# Swapping Residues in a Minibinder Against PyrR

Our target was the bacterial bifunctional protein PyrR.

Here is its sequence: MEDILTLKSKKVIAGERKMAGLLERLAESILKSHPHLEDLVLIGIRCGGIPVTNRLKEIFKKRLGLELPVGYLDITLYRDDWTRISQHPEIKKTEIPFSIEDKIILLVDDVLFTGRTVRAAMDALIDLGRPKKIELAVLVDRGGREFPIEPTFCAMKVKKVAPFDYVSVYFKELHGKDQICLESK

And here is the starting minibinder: SPGNERLRAVLRSRTVLGPEDDGAGVIEVEARIPVPGTDEPARRRMRRLRRLAERLIAATVARLAAV

Co-folded model of the target and the binder:
Amino acid sequence: MEDILTLKSKKVIAGERKMAGLLERLAESILKSHPHLEDLVLIGIRCGGIPVTNRLKEIFKKRLGLELPVGYLDITLYRDDWTRISQHPEIKKTEIPFSIEDKIILLVDDVLFTGRTVRAAMDALIDLGRPKKIELAVLVDRGGREFPIEPTFCAMKVKKVAPFDYVSVYFKELHGKDQICLESK
Amino acid sequence: SPGNERLRAVLRSRTVLGPEDDGAGVIEVEARIPVPGTDEPARRRMRRLRRLAERLIAATVARLAAV
């Protein structure tokens, strides 16, 4: 194992400025569908959805002077493969300090891949109440779907991503830099 | 020396696609090759591994450039 050739690769798709532009584009597409943000709440999927959610909240506050309700969702125990990820999965806190009844939930994540995370998130949300509608906003759609799930709003699509490649989004809040990369390990 | 048997040779490639902006378009590929020893069979294996790594790096750069 240690005596074999290994290969790692990284392509930078977007740096800080382009990533900021993608976030503005995502916010603009949401505003075209919801010009007054009426009944809209933001729910970020931990962990990568958190900084996207918080930045979207700030963009809407700056543009419209509106403070949207924001929640965060942990989906670890709702995944159908959580036992393969870890023998001792780390459960993070779900924080949704408002009722979702009759709200339009904008579910937010950084990257859409197989759809397994989104399926788990929808399952978790249904346990909390009956929303009027669930919509999905992602910064990056990398393809590779295993469920029939598509984003409602998407800032960037990356095509021809090999199964062994990862699309990674780095945020200053979590990683000390803003960057979107295509990586393999 | 025994420590050298666990060392890895590292080949790196850095390619910049188009105008550099925020680092976008930078492709970096790193191959790590085990260093098997200092005798002639080990040196021949190292040369083969190096050639393989160079081909894999070039192929990886080409693949990522198309994404």
């Amino acid at each position: 194992m240690e005596d074999i050739l290994t290969l790692k690769s990284k392509k930078v798709i977007a740096g800080e400025r382009k990533m900021a532009g993608l976030l503005e584009r995502l916010a603009e597409s949401i505003l075209k569908s919801h010009p007054h943000l009426e009944d809209l709440v933001l729910i970020g999927i931990r962990c990568g959805g958190i900084p996207v959610t918080n930045r979207l909240k700030e963009i809407f506050k700056k543009r419209l002077g509106l403070e949207l309700p924001v929640g965060y969702l942990d989906i670890t125990l709702y995944r159908d493969d959580w036992t393969r990820i870890s023998q001792h999965p780390e459960i993070k806190k779900t924080e949704i300090p408002f009722s979702i009844e009759d709200k339009i939930i904008l579910l937010v994540d950084d990257v859409l891949f197989t759809g397994r995370t989104v399926r788990a998130a929808m399952d978790a949300l249904i346990d909390l109440g009956r929303p009027k509608k669930i919509e999905l906003a992602v910064l990056v759609d990398r393809g590779g779907r295993e469920f029939p799930i598509e984003p409602t709003f998407c800032a960037m699509k990356v095509k021809k991503v090999a199964p062994f490649d990862y699309v990674s989004v780095y945020f200053k809040e979590l990683h000390g830099k803003d960057q979107i990369c295509l990586e393999s390990k | 020396s025994p420590g050298n048997e666990r060392l890895r040779a590292v080949l790196r490639s850095r390619t910049v696609l188009g105008p550099e902006d925020d680092g976008a378009g930078v492709i970096e590929v790193e191959a790590r090759i085990p260093v098997p020893g200092t005798d002639e069979p080990a040196r021949r294996r190292m040369r083969r591994l190096r050639r393989l790594a160079e081909r894999l790096i070039a192929a990886t750069v080409a693949r990522l450039a198309a994404v």

Every structure and binding outcome you will meet was predicted by a computer model, not measured.

## Step 1: Ala24Ser

Let's begin in a binder loop, where Ala24, which only grazed the target's Val12 and Ile13, became serine.

This design ranked higher than the start and became the baseline, the design to beat. Ser24 made a hydrogen bond to the backbone of target Gly15. Although binder Asp22 lost its contacts with target Glu16, the new hydroxyl probably gave the loop a useful anchor.

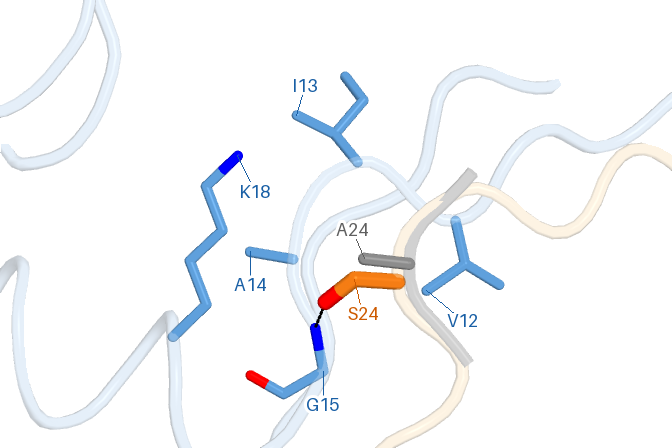
Ala24Ser, with the old side chain gray, the new one orange, and target Val12, Ile13, Ala14, Gly15 and Lys18 blue. Here and below, any dashes link polar atoms that lie close in one sampled model; the text counts only contacts that most of the models share.

## Step 2: Ala31Glu and Arg32Leu

Two swaps came together on the binder's second strand. Ala31 had lightly brushed target Thr6 and Leu7, while Arg32 paired backbone to backbone with that threonine.

The pair was inferior by the score and was dropped. Glu31 lay against target Leu5, and Leu32 kept the backbone bond while packing against target Thr6. Perhaps a charge beside a greasy leucine cost more than the packing repaid, but we cannot separate the swaps.

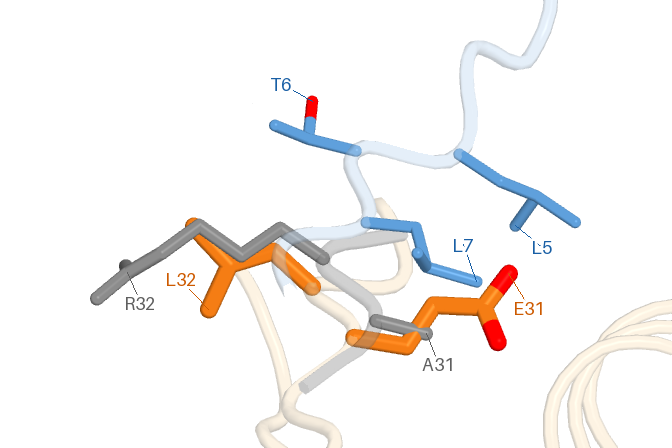
Ala31Glu and Arg32Leu beside target Leu5, Thr6 and Leu7.

## Step 3: Leu64Glu

Over on the binder's helix, Leu64 rested against target Lys11 and Leu182, its backbone hydrogen bonded to the lysine. What did glutamate do here?

It was predicted to bind far worse, so leucine stayed. The backbone bond survived, but Glu64 sat near target Asp165, and both it and binder Val67 were out of contact with target Leu182. Repulsion between the two acids was the likely culprit.

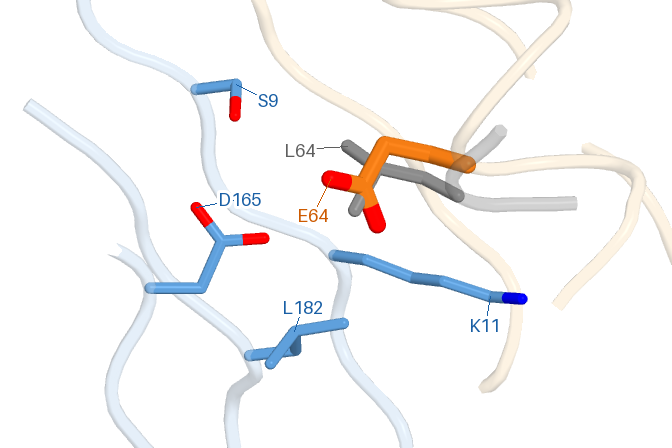
Leu64Glu among target Ser9, Lys11, Asp165 and Leu182.

## Step 4: Val29Leu

Back on the second strand, Val29 nestled against target Leu7 and Ser9. Leucine added one carbon.

The ranking hardly moved, and the baseline kept valine. Leu29 touched the same residues, suggesting that either hydrophobic side chain could do the job.

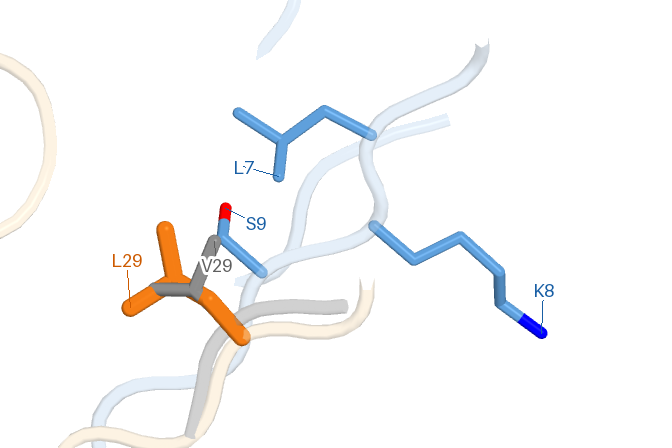
Val29Leu next to target Leu7, Lys8 and Ser9.

## Step 5: Glu28Asp and Pro36Ala

Along the same strand, Glu28 shared a backbone hydrogen bond with target Lys10, whereas Pro36 had no lasting contact with the target. The acid was shortened, and the proline became alanine.

Together they proved superior by the score, and both entered the baseline. Asp28 preserved the pairing, the backbone of Ala36 bonded to target Asp3, and binder Ala53 met target Leu5. Removing proline's ring may have freed the strand's end to make that bond, though neither swap was tested alone.

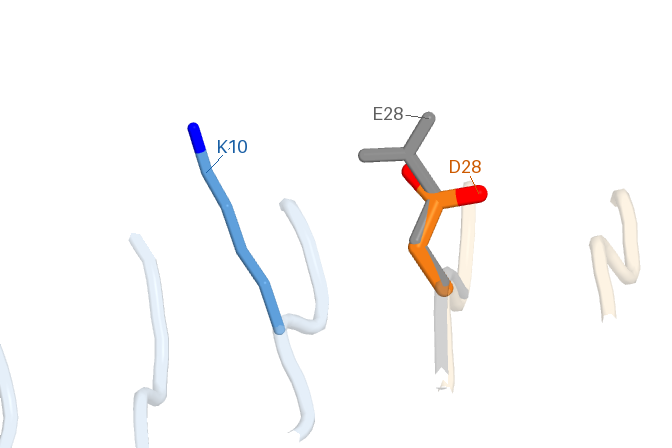
Glu28Asp opposite target Lys10.

## Step 6: Glu30Arg

Now consider a charge reversal in mid-strand. The binder's Glu30 both paired with the backbone of target Lys8 and leaned against that residue.

With arginine, the design ranked far lower and was discarded. The model could not place the binder reliably, leaving no new contacts to inspect. A reasonable guess is that the lysine disfavored a positive neighbor.

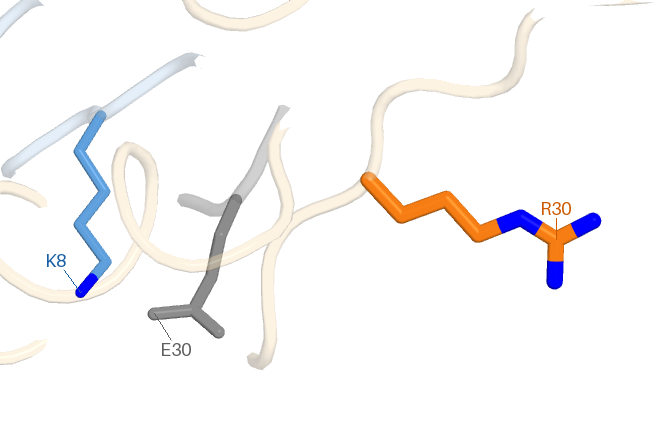
Glu30Arg near target Lys8, with the variant overlaid on the earlier design's pose.

## Step 7: Asp22Glu

In the binder's loop, Asp22 touched target Gly15 and Arg17 and hydrogen bonded to the backbone of target Arg17 and Lys18, at the start of a helix. Glutamate offered the same charge with a longer reach.

The prediction was for worse binding, so aspartate remained. Glu22 bonded to the backbone of target Glu16 and Arg17, and binder Ser24 switched from target Gly15 to Ile13. Aspartate is well suited to capping the exposed amides where a helix begins, and the extra carbon apparently shifted that fit.

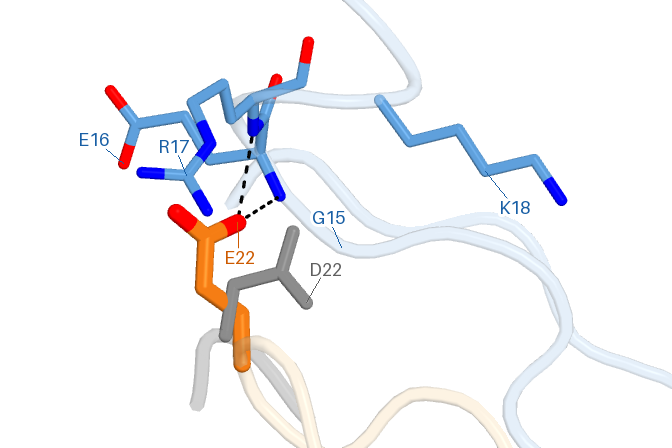
Asp22Glu with target Gly15, Glu16, Arg17 and Lys18.

## Step 8: Gly23Trp and Ser24Leu

Next door, two loop residues grew. Gly23 had only skimmed target Val12, and Ser24 had held the backbone of target Gly15.

This variant was far inferior by the score and was set aside, with no trustworthy arrangement of the complex emerging. Leucine lacks serine's hydroxyl, and tryptophan is bulky and allows less backbone freedom than glycine. Either could have upset the loop.

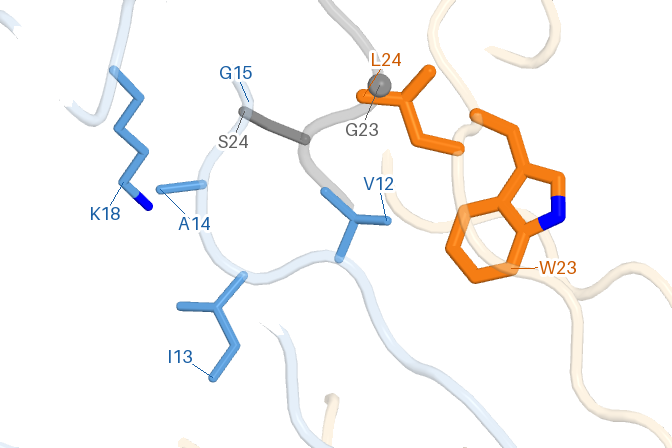
Gly23Trp and Ser24Leu superimposed on the earlier design's pose, near target Val12 through Gly15 and Lys18.

## Step 9: Asp22His

Here the binder's Asp22, still bonded to the backbone of target Arg17 and Lys18, gave way to histidine.

The design ranked far below the baseline, which stood. His22 simply rested against target Glu16, without those hydrogen bonds, and binder Asp21 lost its salt bridge to target Arg17. Binder Arg8 gained contacts with target Asp3 and Ile4, but these seemingly could not make up for the missing helix cap.

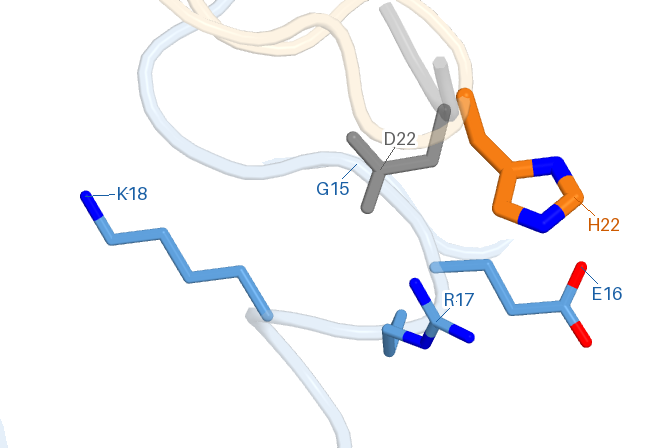
Asp22His beside target Gly15 through Lys18.

## Step 10: Glu30Lys and Ala31Tyr

On the second strand, lysine replaced Glu30, the partner of target Lys8. Tyrosine replaced Ala31, which had scarcely reached target Leu5, Thr6 and Leu7.

Predicted binding was far worse, and neither swap was kept. The binder's placement was uncertain. As with arginine, a positive charge facing target Lys8 was a plausible cause, although the large tyrosine may also have crowded the interface.

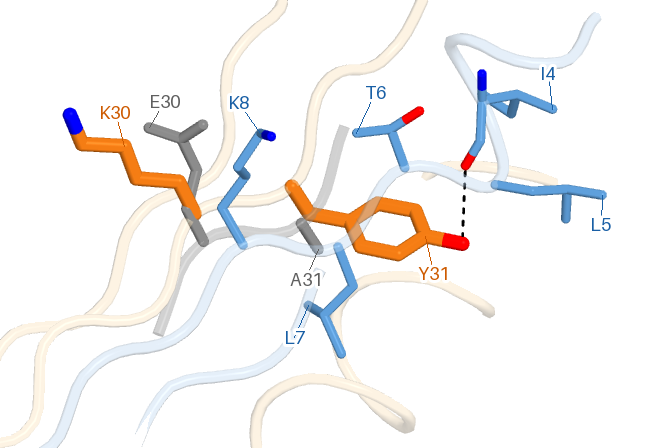
Glu30Lys and Ala31Tyr alongside target Ile4 through Lys8.

## Step 11: Gly23Pro

What about stiffening the loop? The binder's Gly23, with only its faint touch on target Val12, became proline.

That ranked lower, and glycine stayed. Pro23 pressed against target Gly15, but binder Asp22 lost its contacts with target Gly15 and Arg17. Glycine's flexibility probably helped its neighbor settle into place, so a residue can matter while touching very little.

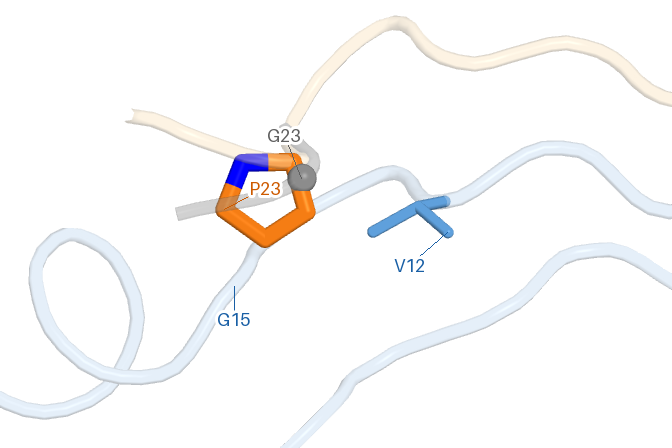
Gly23Pro with target Val12 and Gly15.

## Step 12: Pro34Ser

Toward the end of the second strand, the binder's Pro34 sat against target Ile4. Serine took its place.

This design was predicted to bind better and became the baseline. Ser34 formed a backbone-to-backbone hydrogen bond with target Ile4. Binder Ala36 and Leu49 picked up target Met1 and Asp3, respectively, while binder Ala53 let go of target Leu5. Proline has no amide hydrogen and restricts the backbone, so replacing it likely let the strand pairing extend.

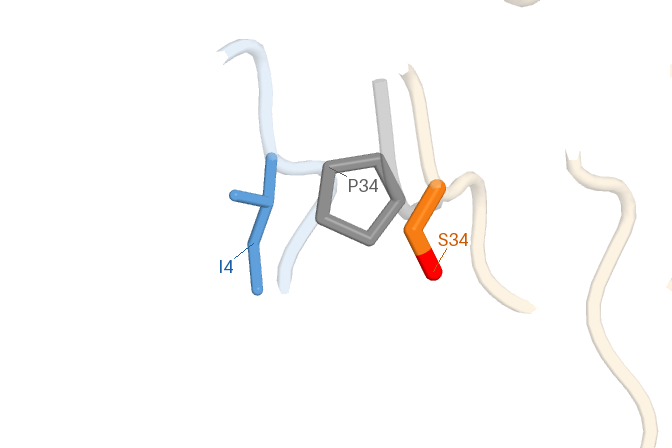
Pro34Ser opposite target Ile4.

## Step 13: Asp22Phe and Glu30Met

Two binder acids then became hydrophobic. In this baseline, the loop's Asp22 bonded to the backbone of target Glu16, Arg17 and Lys18. The strand's Glu30 had added a salt bridge to its contacts with target Lys8.

By the score, the result was far inferior, and both acids stayed. No dependable binding geometry was found. Neither new side chain could supply those polar interactions, which probably explained the drop, though each swap's share was unknown.

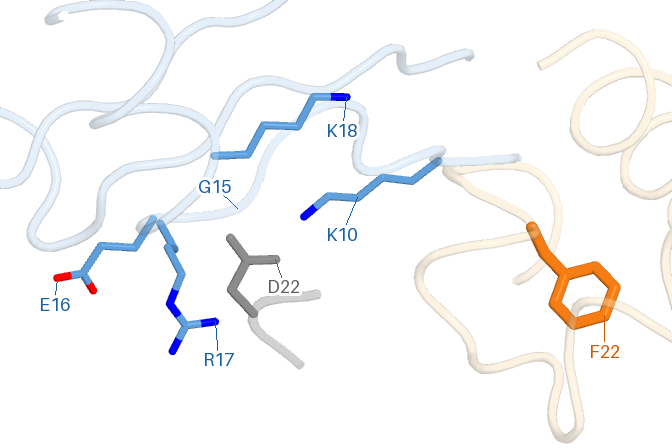
Asp22Phe laid over the earlier design's pose, near target Lys10 and Gly15 through Lys18.

## Step 14: Ser24Tyr and Arg32Val

This pair also spanned loop and strand. Ser24 had been bonded to the backbone of target Gly15, and Arg32 to that of target Thr6.

The variant ranked lower and was not carried forward. Tyr24 lay against target Ile13 without serine's hydrogen bond, Val32 maintained the strand pairing, and binder Thr60 lost touch with target Leu7. The lost loop anchor may have mattered, but so may the missing arginine.

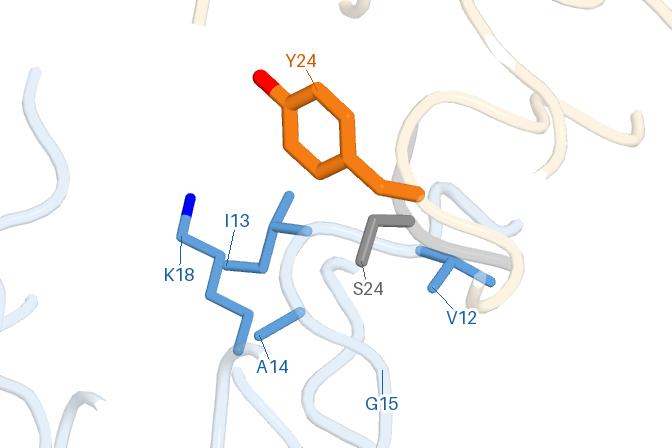
Ser24Tyr beside target Val12 through Gly15 and Lys18.

## Step 15: Leu64Ala

Let's revisit the helix, where Leu64 touched target Leu182 and bonded through its backbone to target Lys11. This time it was trimmed to alanine.

Predicted binding was about the same, and the baseline was unchanged. Ala64 kept the bond and rested against target Lys11, while binder Arg63 lost its salt bridge to target Asp165. Since leucine's bulk seemed dispensable, the earlier trouble with glutamate more likely came from its charge.

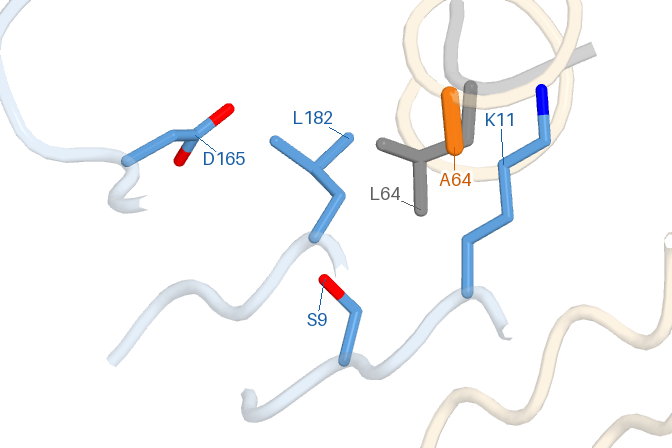
Leu64Ala among target Ser9, Lys11, Asp165 and Leu182.

## Step 16: Ser1Pro

At the binder's amino terminus, Ser1 had no persistent contact with the target. It became proline.

The two designs ranked about level, so serine stayed. Pro1 found no steady partner either, presumably lying too far from the interface to matter.

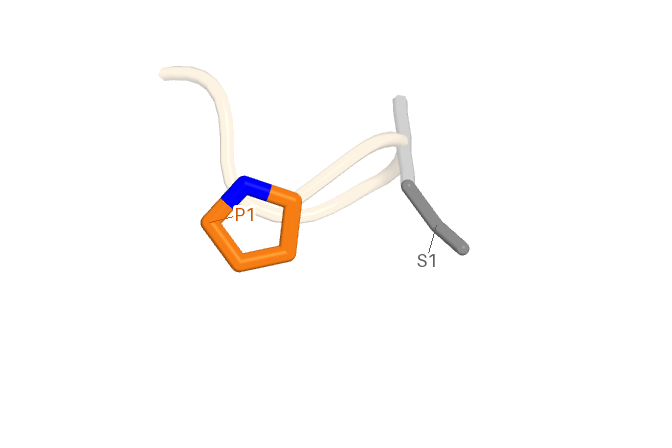
Ser1Pro, with the old binder overlaid on the new pose and no target residue near enough to draw.

## The design with Ala24Ser, Glu28Asp, Pro34Ser and Pro36Ala

The best design overall was the baseline from step 12. With these four swaps, it ranked far higher than the start, and its interface was predicted with confidence.

Here is its sequence: SPGNERLRAVLRSRTVLGPEDDGSGVIDVEARISVAGTDEPARRRMRRLRRLAERLIAATVARLAAV

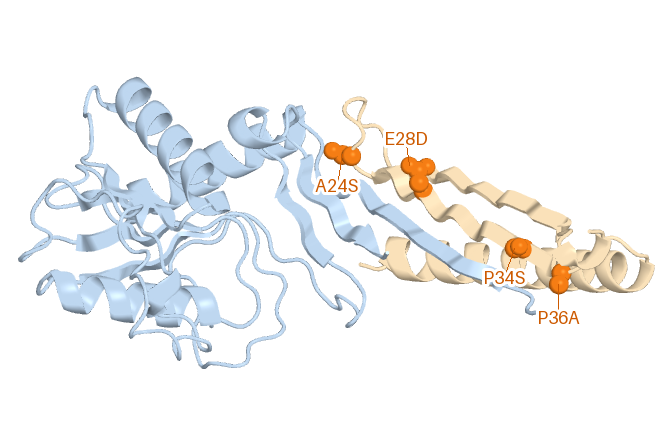
The whole final complex, with the target pale blue, the binder pale orange, and side chains that differ from the start as orange spheres.

So what did this target want? The predictions favored a binder strand, running from about position 25 to 36, whose backbone paired with target Ile4, Thr6, Lys8, Lys10 and Val12. They preferred serine to proline at 34, and aspartate at 28 together with alanine at 36. Position 30 did best as glutamate, facing target Lys8, while 29 accepted valine or leucine.

In the binder's loop, they favored a short acid at 22 to cap the target helix, flexible glycine at 23, and a small hydroxyl at 24. The binder's helix added packing against target Leu5, Leu7, Phe164 and Leu182, with either leucine or alanine serving at 64.

By these predictions, the things to avoid in the binder were a positive charge at 30, an acid at 64 near target Asp165, and larger or stiffer residues from 22 through 24.